# Swaps at the interface of a minibinder for ATP synthase subunit delta

Target, ATP synthase subunit delta from Eubacteriales (possibly a single domain): MVELVSKTYASALFEVANENNQLDQLREELTFVLEMFEKHPEFYRFYITPQISKEEKKQVLQELFKSHLSIEVLNFLKIILDKRRTHDLKRIVNKYVQFVNDHNNIVEGIITTVIPLENKNKEHLENKLSNMTGKKIQLKNEIDPSIIGGILVRIGDKVIDGTIQSRLNELQKDLAQIIV

Starting binder, 67 residues: PEFTPEEIEALDPDDRALLEGFLAFLDDDDDPDDELIVRVAAFLIRNGPDSEQARRALRRRLRRRLQ

Folding the sequences together gives this model.
């Protein structure tokens, strides 16, 4: 149910943004709104409270954001207010971001290493994976010393395990099979 | 009322559904079906959720299609 609501409202915004060639622009604006709510919890409480009229909330949103947001995002925030979906806003925005990334053929992944990758090495790997998959691969580097060495790459459901930990586990398994 | 019964009968089924979904959406009671919600929400994103401005924009769009 909540996933369906998020998909519905995100789809409406995506349709408008795509028609106007604003997909990336509206993603950036919505990210800014979420950051403002995180930095200013009193404003987020204002947005969600049932004790303040929808009309007052819309007026404050207009005054606060009129010079920073497109009319489409302002209208979207007001529609979310009207339908009492303010608690779902982050989920709706995340779904919209997912639609934009899918449209742009961007896939996010995780690369696990023992020490941080240099940016040059990360970019090189991203380019290689992008060429292999036909998609724009963007990797987040995570650190896990328990892999001992090598790399583990996770992209969606796919796992590429080039870790030393995995090779040692396979060797131990092979040696156990020699025992009669 | 902004549409006469004759004008409502002249609307094709898709436009009538849009009008009905729009009015239901503003009523704050129920959401229409998923496809209709997407159409109504997109219309309000384009034209503004202010009820008078949104009604004028919808009237203008639907009257153009009656011609």
């Amino acid at each position: 149910m909540v996933e369906l609501v998020s998909k519905t409202y995100a789809s409406a915004l995506f349709e408008v943004a795509n028609e106007n060639n604003q997909l990336d622009q509206l993603r950036e604006e919505l990210t800014f709104v979420l950051e403002m709510f995180e930095k200013h919890p009193e404003f987020y409480r204002f947005y969600i409270t049932p004790q303040i009229s929808k009309e007052e909330k819309k007026q404050v949103l207009q005054e606060l954001f009129k010079s920073h947001l497109s009319i489409e995002v302002l209208n979207f925030l007001k529609i979310i207010l009207d339908k009492r979906r303010t608690h779902d806003l982050k989920r709706i925005v995340n779904k919209y971001v997912q639609f934009v990334n899918d449209h742009n053929n961007i896939v996010e992944g995780i690369i696990t290493t023992v020490i941080p990758l240099e940016n040059k090495n990360k970019e090189h790997l991203e380019n290689k994976l992008s060429n292999m998959t036909g998609k724009k691969i963007q990797l987040k580097n995570e650190i896990d010393p328990s892999i001992i060495g090598g790399i583990l790459v996770r992209i969606g459901d796919k796992v590429i395990d080039g870790t030393i930990q995995s090779r040692l586990n396979e060797l131990q398994k092979d040696l156990a099979q020699i025992i009669v | 009322p902004e549409f006469t019964p004759e004008e409502i009968e002249a609307l094709d089924p898709d436009d009538r559904a849009l009008l009905e979904g729009f009015l239901a959406f503003l009523d704050d009671d129920d959401d229409p079906d998923d496809e209709l919600i997407v159409r109504v929400a997109a219309f309000l994103i384009r034209n503004g959720p202010d009820s008078e401005q949104a009604r004028r924009a919808l009237r203008r769009r639907l009257r153009r299609r009656l011609q």

The site is mostly helical. Target L4, T8, Y9, A12, L13, V16, F76 and I79 offer largely nonpolar surface, flanked by acidic E15 and E19 and basic K83, R84 and R85. The binder meets it with helix 3, F25 of helix 2 and adjoining loops.

All structures and binding outcomes here come from computation, not measurement. Each mutant is compared with the parent sequence, the best design up to that point. Swaps are always in the binder, and target residues are labelled as such.

## 1. D28->Y and I45->Y

With D28->Y and I45->Y, the mutant is predicted to bind far worse. In the parent sequence, loop residue D28 forms salt bridges with target K54 and R84, while I45 in helix 3 nestles among target A12, L13, V16, E72 and F76. Lost charge pairing or crowding by tyrosine could be responsible, but the mutant has no reliable placement to inspect.

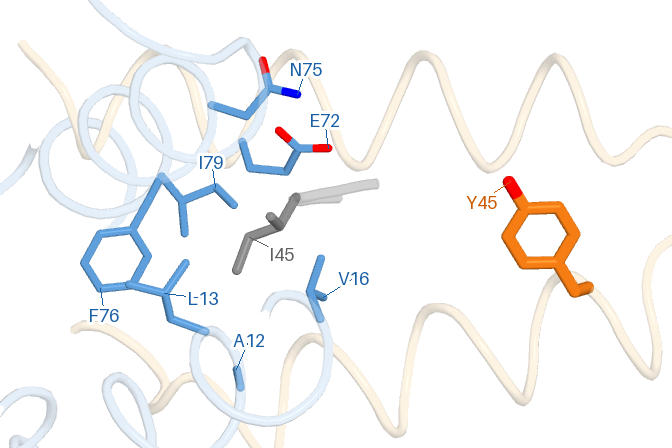
I45->Y overlaid on the parent's pose near target L13, V16 and F76, with the old side chain gray, the new one orange and target residues blue. In every panel, a dashed line is a polar contact in that particular model; the text goes by what most predictions agree on, which may be fewer bonds.

## 2. D31->Q and I37->M

Predicted binding is about the same after D31->Q and I37->M, so the parent sequence stays. Neither residue at loop position 31 engages the target consistently. In helix 3, methionine only grazes target T8, where isoleucine rested, and binder D28 trades target K54 for K83 as a salt-bridge partner.

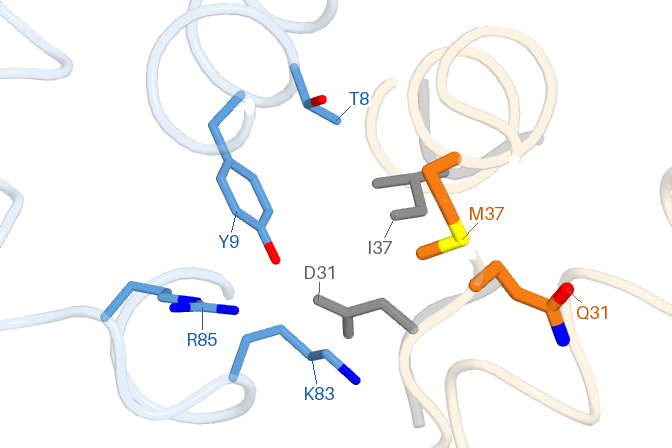
I37->M and D31->Q with target T8, Y9, K83 and R85.

## 3. D31->N and R46->N

The mutant carrying D31->N and R46->N is predicted to bind far worse, and its position on the target is uncertain. R46 in helix 3 normally lies across target V16 and pairs with target E15 and E19. Short, neutral asparagine cannot form those salt bridges, making it a likelier cause than the swap at the unengaged D31.

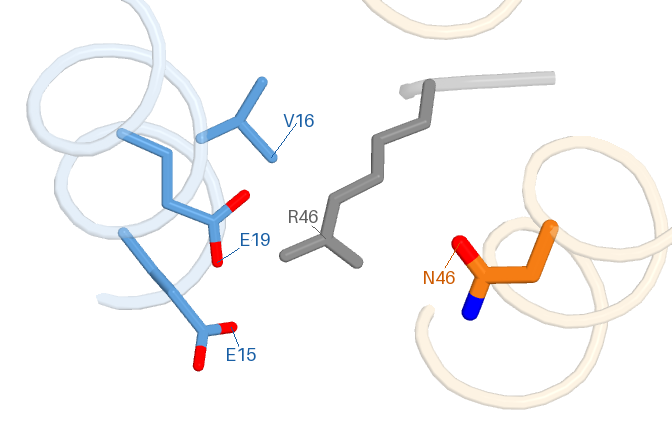
R46->N overlaid on the parent's pose beside target E15, V16 and E19.

## 4. D31->W, L44->F and R46->D

Together, D31->W, L44->F and R46->D are predicted to bind far worse. No dependable complex emerges. Aspartate at 46 would face the target's glutamates with a like charge. Rings also replace D31 and L44, the helix 3 residue that leans on target I79, so the blame may be shared.

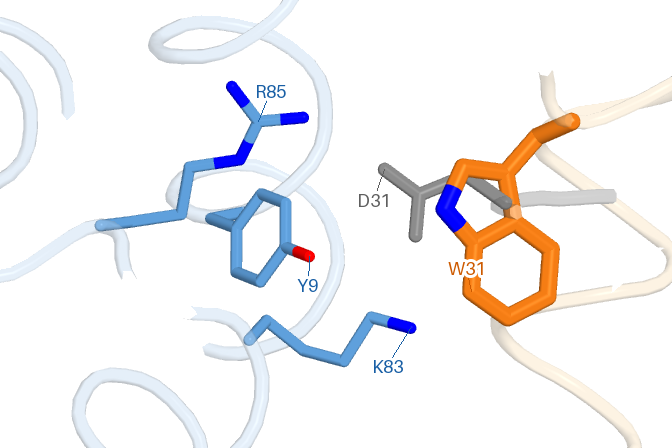
D31->W overlaid on the parent's pose near target Y9, K83 and R85.

## 5. E6->A, I37->T and V38->A

Combining E6->A, I37->T and V38->A gives a mutant that is predicted to bind better and becomes the parent sequence. Position 6, in helix 1, stays off the interface. T37 keeps target T8 and adds target Y9, while A38 only brushes target T8, S11 and A12, against which valine sat firmly.

Target Y9 also gains contact with binder F25 and a hydrogen bond with binder D31. Smaller side chains may let helix 3 settle more favorably, though no swap is tested alone.

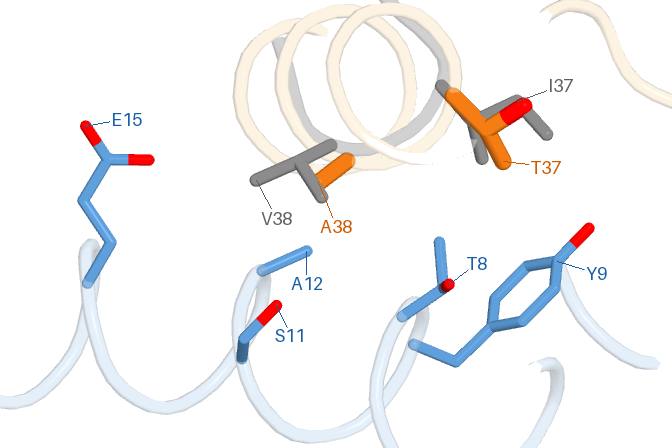
V38->A and I37->T with target T8, Y9, S11 and A12.

## 6. D34->P and A41->V

The swaps D34->P and A41->V are predicted to bind better, and both are carried forward. In helix 3, A41 hardly reaches target A12 and I79, whereas valine fits against both and also against target Y9 and F76, plausibly filling a hydrophobic gap. Proline keeps aspartate's contact with target L4 and may steady the start of the helix.

Binder D28 gives up its salt bridges with target K54 and R84 but gains a backbone hydrogen bond to target K83. Binder D31 now lies against target Y9, which F25 leaves.

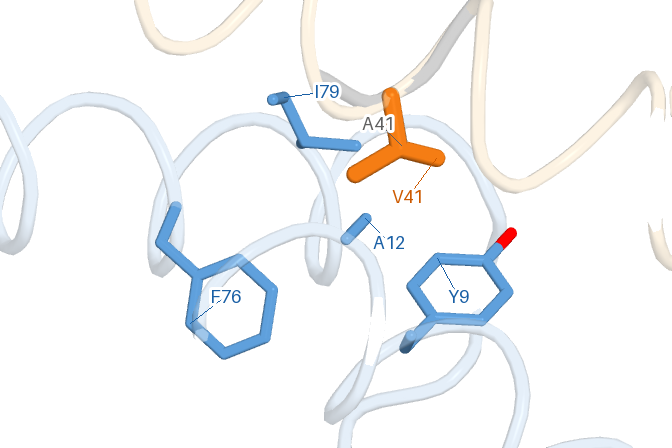
A41->V among target Y9, A12, F76 and I79.

## 7. D31->M, A38->H and I45->L

With D31->M, A38->H and I45->L, the design is predicted to bind worse. By now D31 hydrogen-bonds to target Y9 and forms salt bridges with target K83 and R85, and methionine retains none of this. Binder F25 and D28 also lose their backbone hydrogen bonds to target K83.

H38 adds hydrogen bonds with target S11, E15 and the A12 backbone. L45 stays on the nonpolar patch but loses the backbone hydrogen bond to target N75. The gains apparently fail to offset the losses.

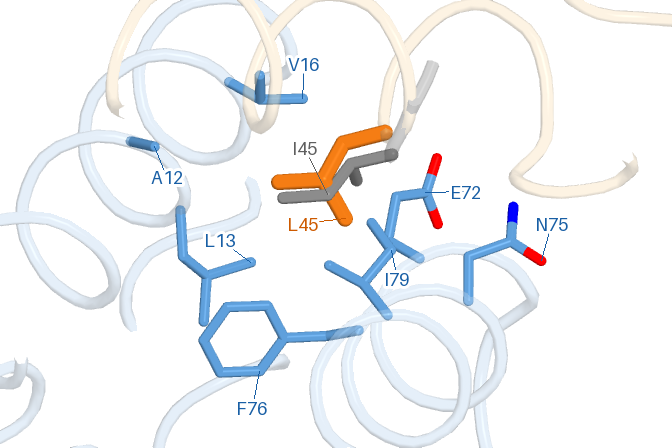
I45->L near target L13, V16, N75, F76 and I79.

## 8. D28->G and R61->Y

The pair D28->G and R61->Y is predicted to bind better, giving a new parent sequence. Glycine preserves the backbone hydrogen bond to target K83, which needs no side chain, and binder P49 gains contact with target I79. Position 61, in helix 4, has no lasting contact before or after. Glycine may relax the loop, but the contacts offer little explanation.

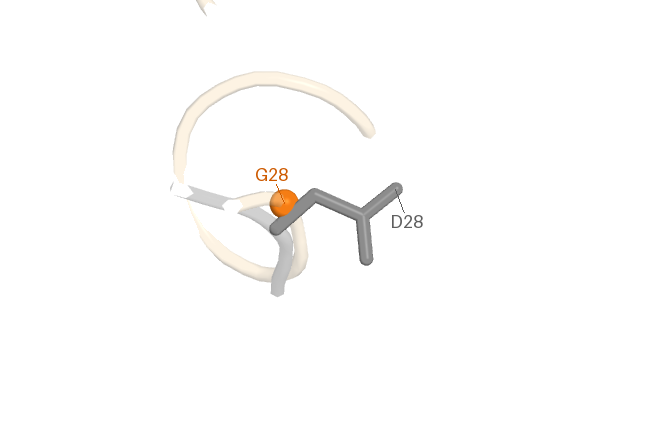
D28->G, with no target residue near enough to draw.

## 9. A38->L, A42->G and L44->I

A mutant with A38->L, A42->G and L44->I is predicted to bind worse. Leucine presses on target S11 and A12, G42 remains at the fringe of the interface, and I44 keeps target I79. However, binder V41 and P49 lose target I79, and binder R46 loses its salt bridge with target E15. Bulk at 38 may displace helix 3, and glycine may weaken it.

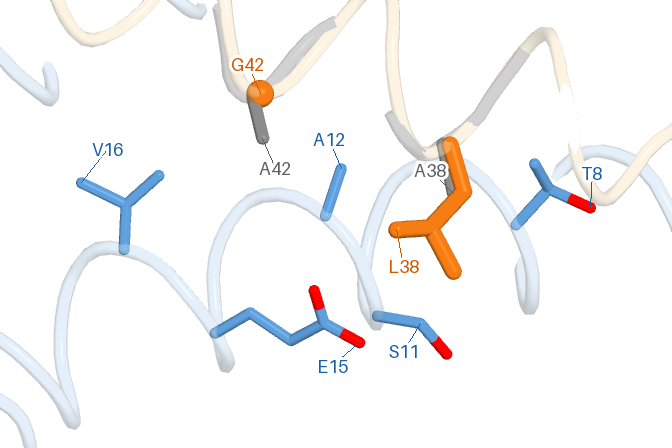
A38->L and A42->G with target S11, A12, E15 and V16.

## 10. P34->M, I45->E and P49->I

After P34->M, I45->E and P49->I, the binder is predicted to bind far worse and cannot be placed with confidence. Glutamate would bring a charge onto the hydrophobic patch, close to the target's own E72. The mutant also gives up the prolines that meet target L4 and, from the loop after helix 3, target N75, K78 and I79.

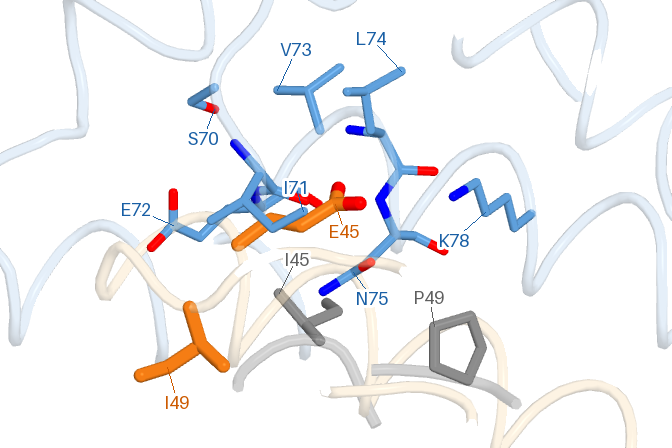
I45->E and P49->I overlaid on the parent's pose near target E72, N75 and K78.

## 11. D29->F and P34->A

D29->F and P34->A leave predicted binding essentially unchanged and are not adopted. Alanine still touches target L4, so that contact does not require proline. Loop residue 29, previously in faint contact with target K83, now makes a backbone hydrogen bond to it. Binder G28 loses its own, and binder D31 no longer rests against target Y9.

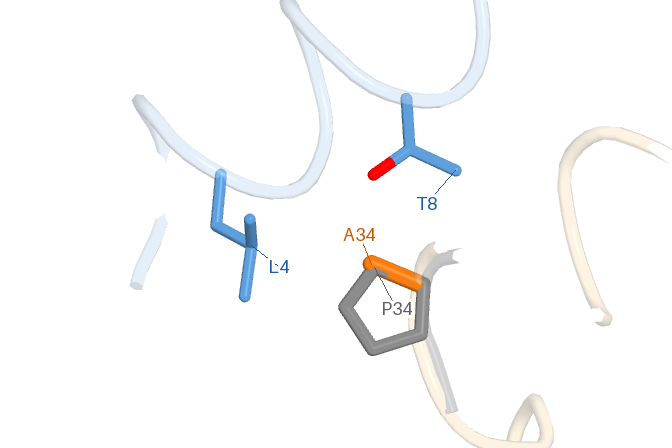
P34->A beside target L4 and T8.

## 12. A38->I and L44->Y

The mutant with A38->I and L44->Y is predicted to bind worse. Isoleucine makes fuller contact with target T8, S11 and A12, and tyrosine keeps target I79 while hydrogen-bonding to target D82. Yet binder V41 loses target F76, and binder P49 loses target N75 and I79. Again, a larger residue at 38 accompanies losses further along, suggesting that it props the helix away.

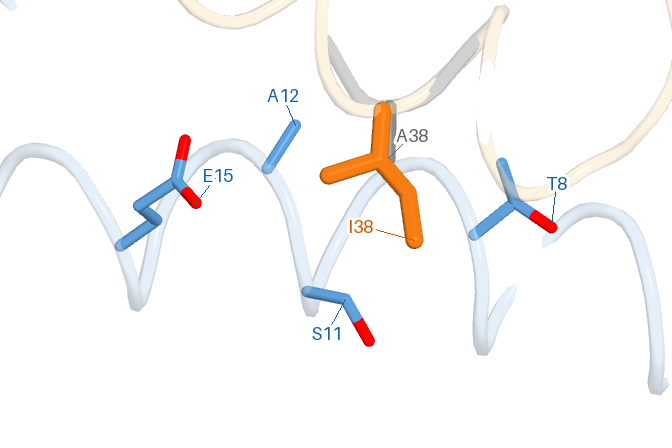
A38->I facing target T8, S11, A12 and E15.

## 13. F25->H and P49->W

Introducing F25->H and P49->W yields a design predicted to bind far worse. Histidine still touches and hydrogen-bonds to target K83, and tryptophan still meets target N75 and K78, but both lose target I79. Binder G28 also loses its backbone hydrogen bond to target K83. Poorer burial of target I79 probably matters more than the firmer contact binder A42 gains with target A12.

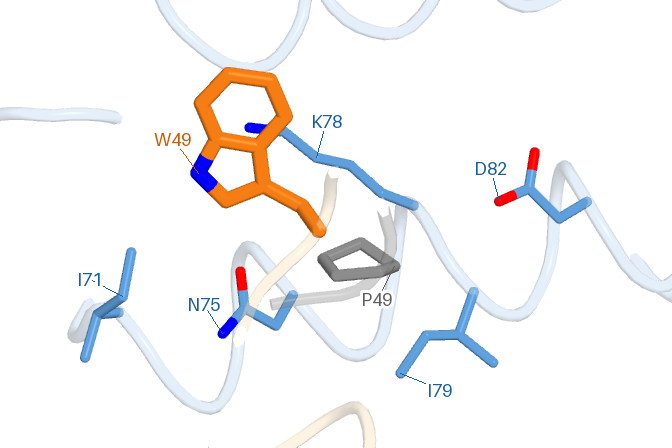
P49->W near target N75, K78, I79 and D82.

## 14. L18->F and D33->P

With L18->F and D33->P, the mutant is predicted to bind better and replaces the parent sequence. Neither position, in helix 2 and the following loop respectively, holds a contact with the target before or after. Binder F25 does regain target Y9. The effect is presumably indirect, perhaps through tighter internal packing or a stiffer loop.

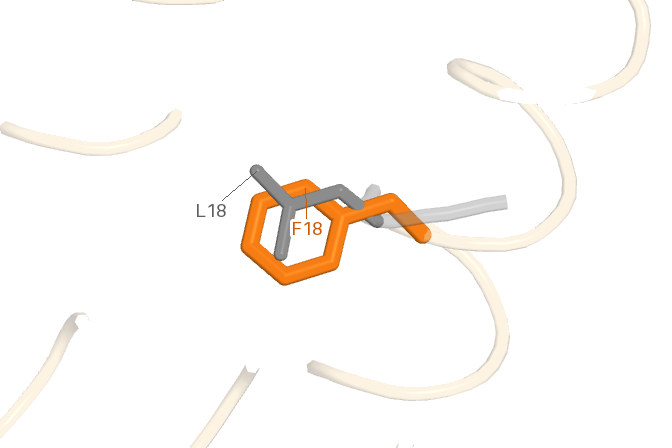
L18->F, with no target residue close enough to show.

## 15. F25->Y, D31->E and I45->D

The combination of F25->Y, D31->E and I45->D is predicted to bind far worse, with no trustworthy pose. Aspartate would put a charge against target L13, V16 and F76. Tyrosine adds a hydroxyl to the ring that meets target Y9, I79 and K83, and the longer glutamate may misalign the polar contacts of D31. Their effects cannot be separated.

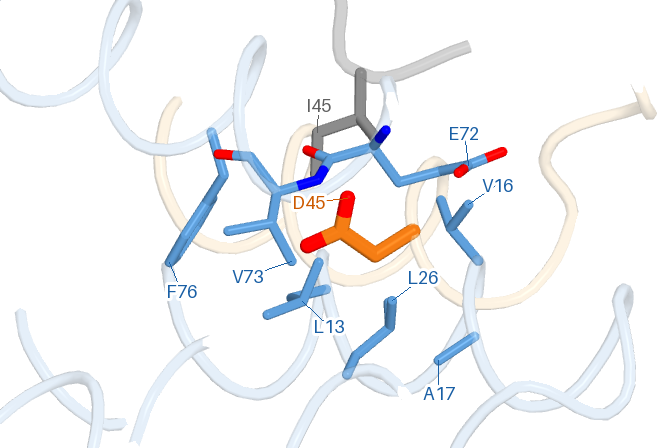
I45->D overlaid on the parent's pose near target L13, V16, E72 and F76.

## What the target wants

The best design is mutant 14: PEFTPAEIEALDPDDRAFLEGFLAFLDGDDDPPPELTARVVAFLIRNGPDSEQARRALRRYLRRRLQ

It carries E6->A, L18->F, D28->G, D33->P, D34->P, I37->T, V38->A, A41->V and R61->Y. It is predicted to bind far better than the starting binder, with a confidently modelled interface.

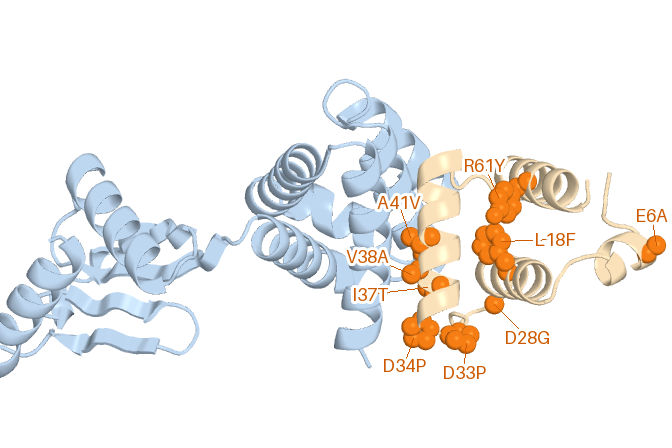
The final complex, with the target pale blue, the binder pale orange and side chains changed from the start as orange spheres.

The predictions favor a hydrophobic center, although every mutant combines swaps, so single-position preferences are inferences. Binder V41 fits among target Y9, A12, F76 and I79, and binder I45 covers target L13, V16 and F76. Binder F25, L44 and P49 close around target I79. Along target L4 and T8, compact residues suit binder positions 34, 37 and 38.

At the edges, the predictions favor complementary charge: binder R46 for target E15 and E19, D29 for target R84, and D31 for target K83 and R85, with a hydrogen bond to target Y9. Binder F25 and G28 add backbone hydrogen bonds to target K83.

They disfavor acidic or aromatic residues at binder position 45, loss of the positive charge at 46, bulk at 38, and swaps that uncover target I79. A new local contact appears to be worth little when it unseats the rest of the interface.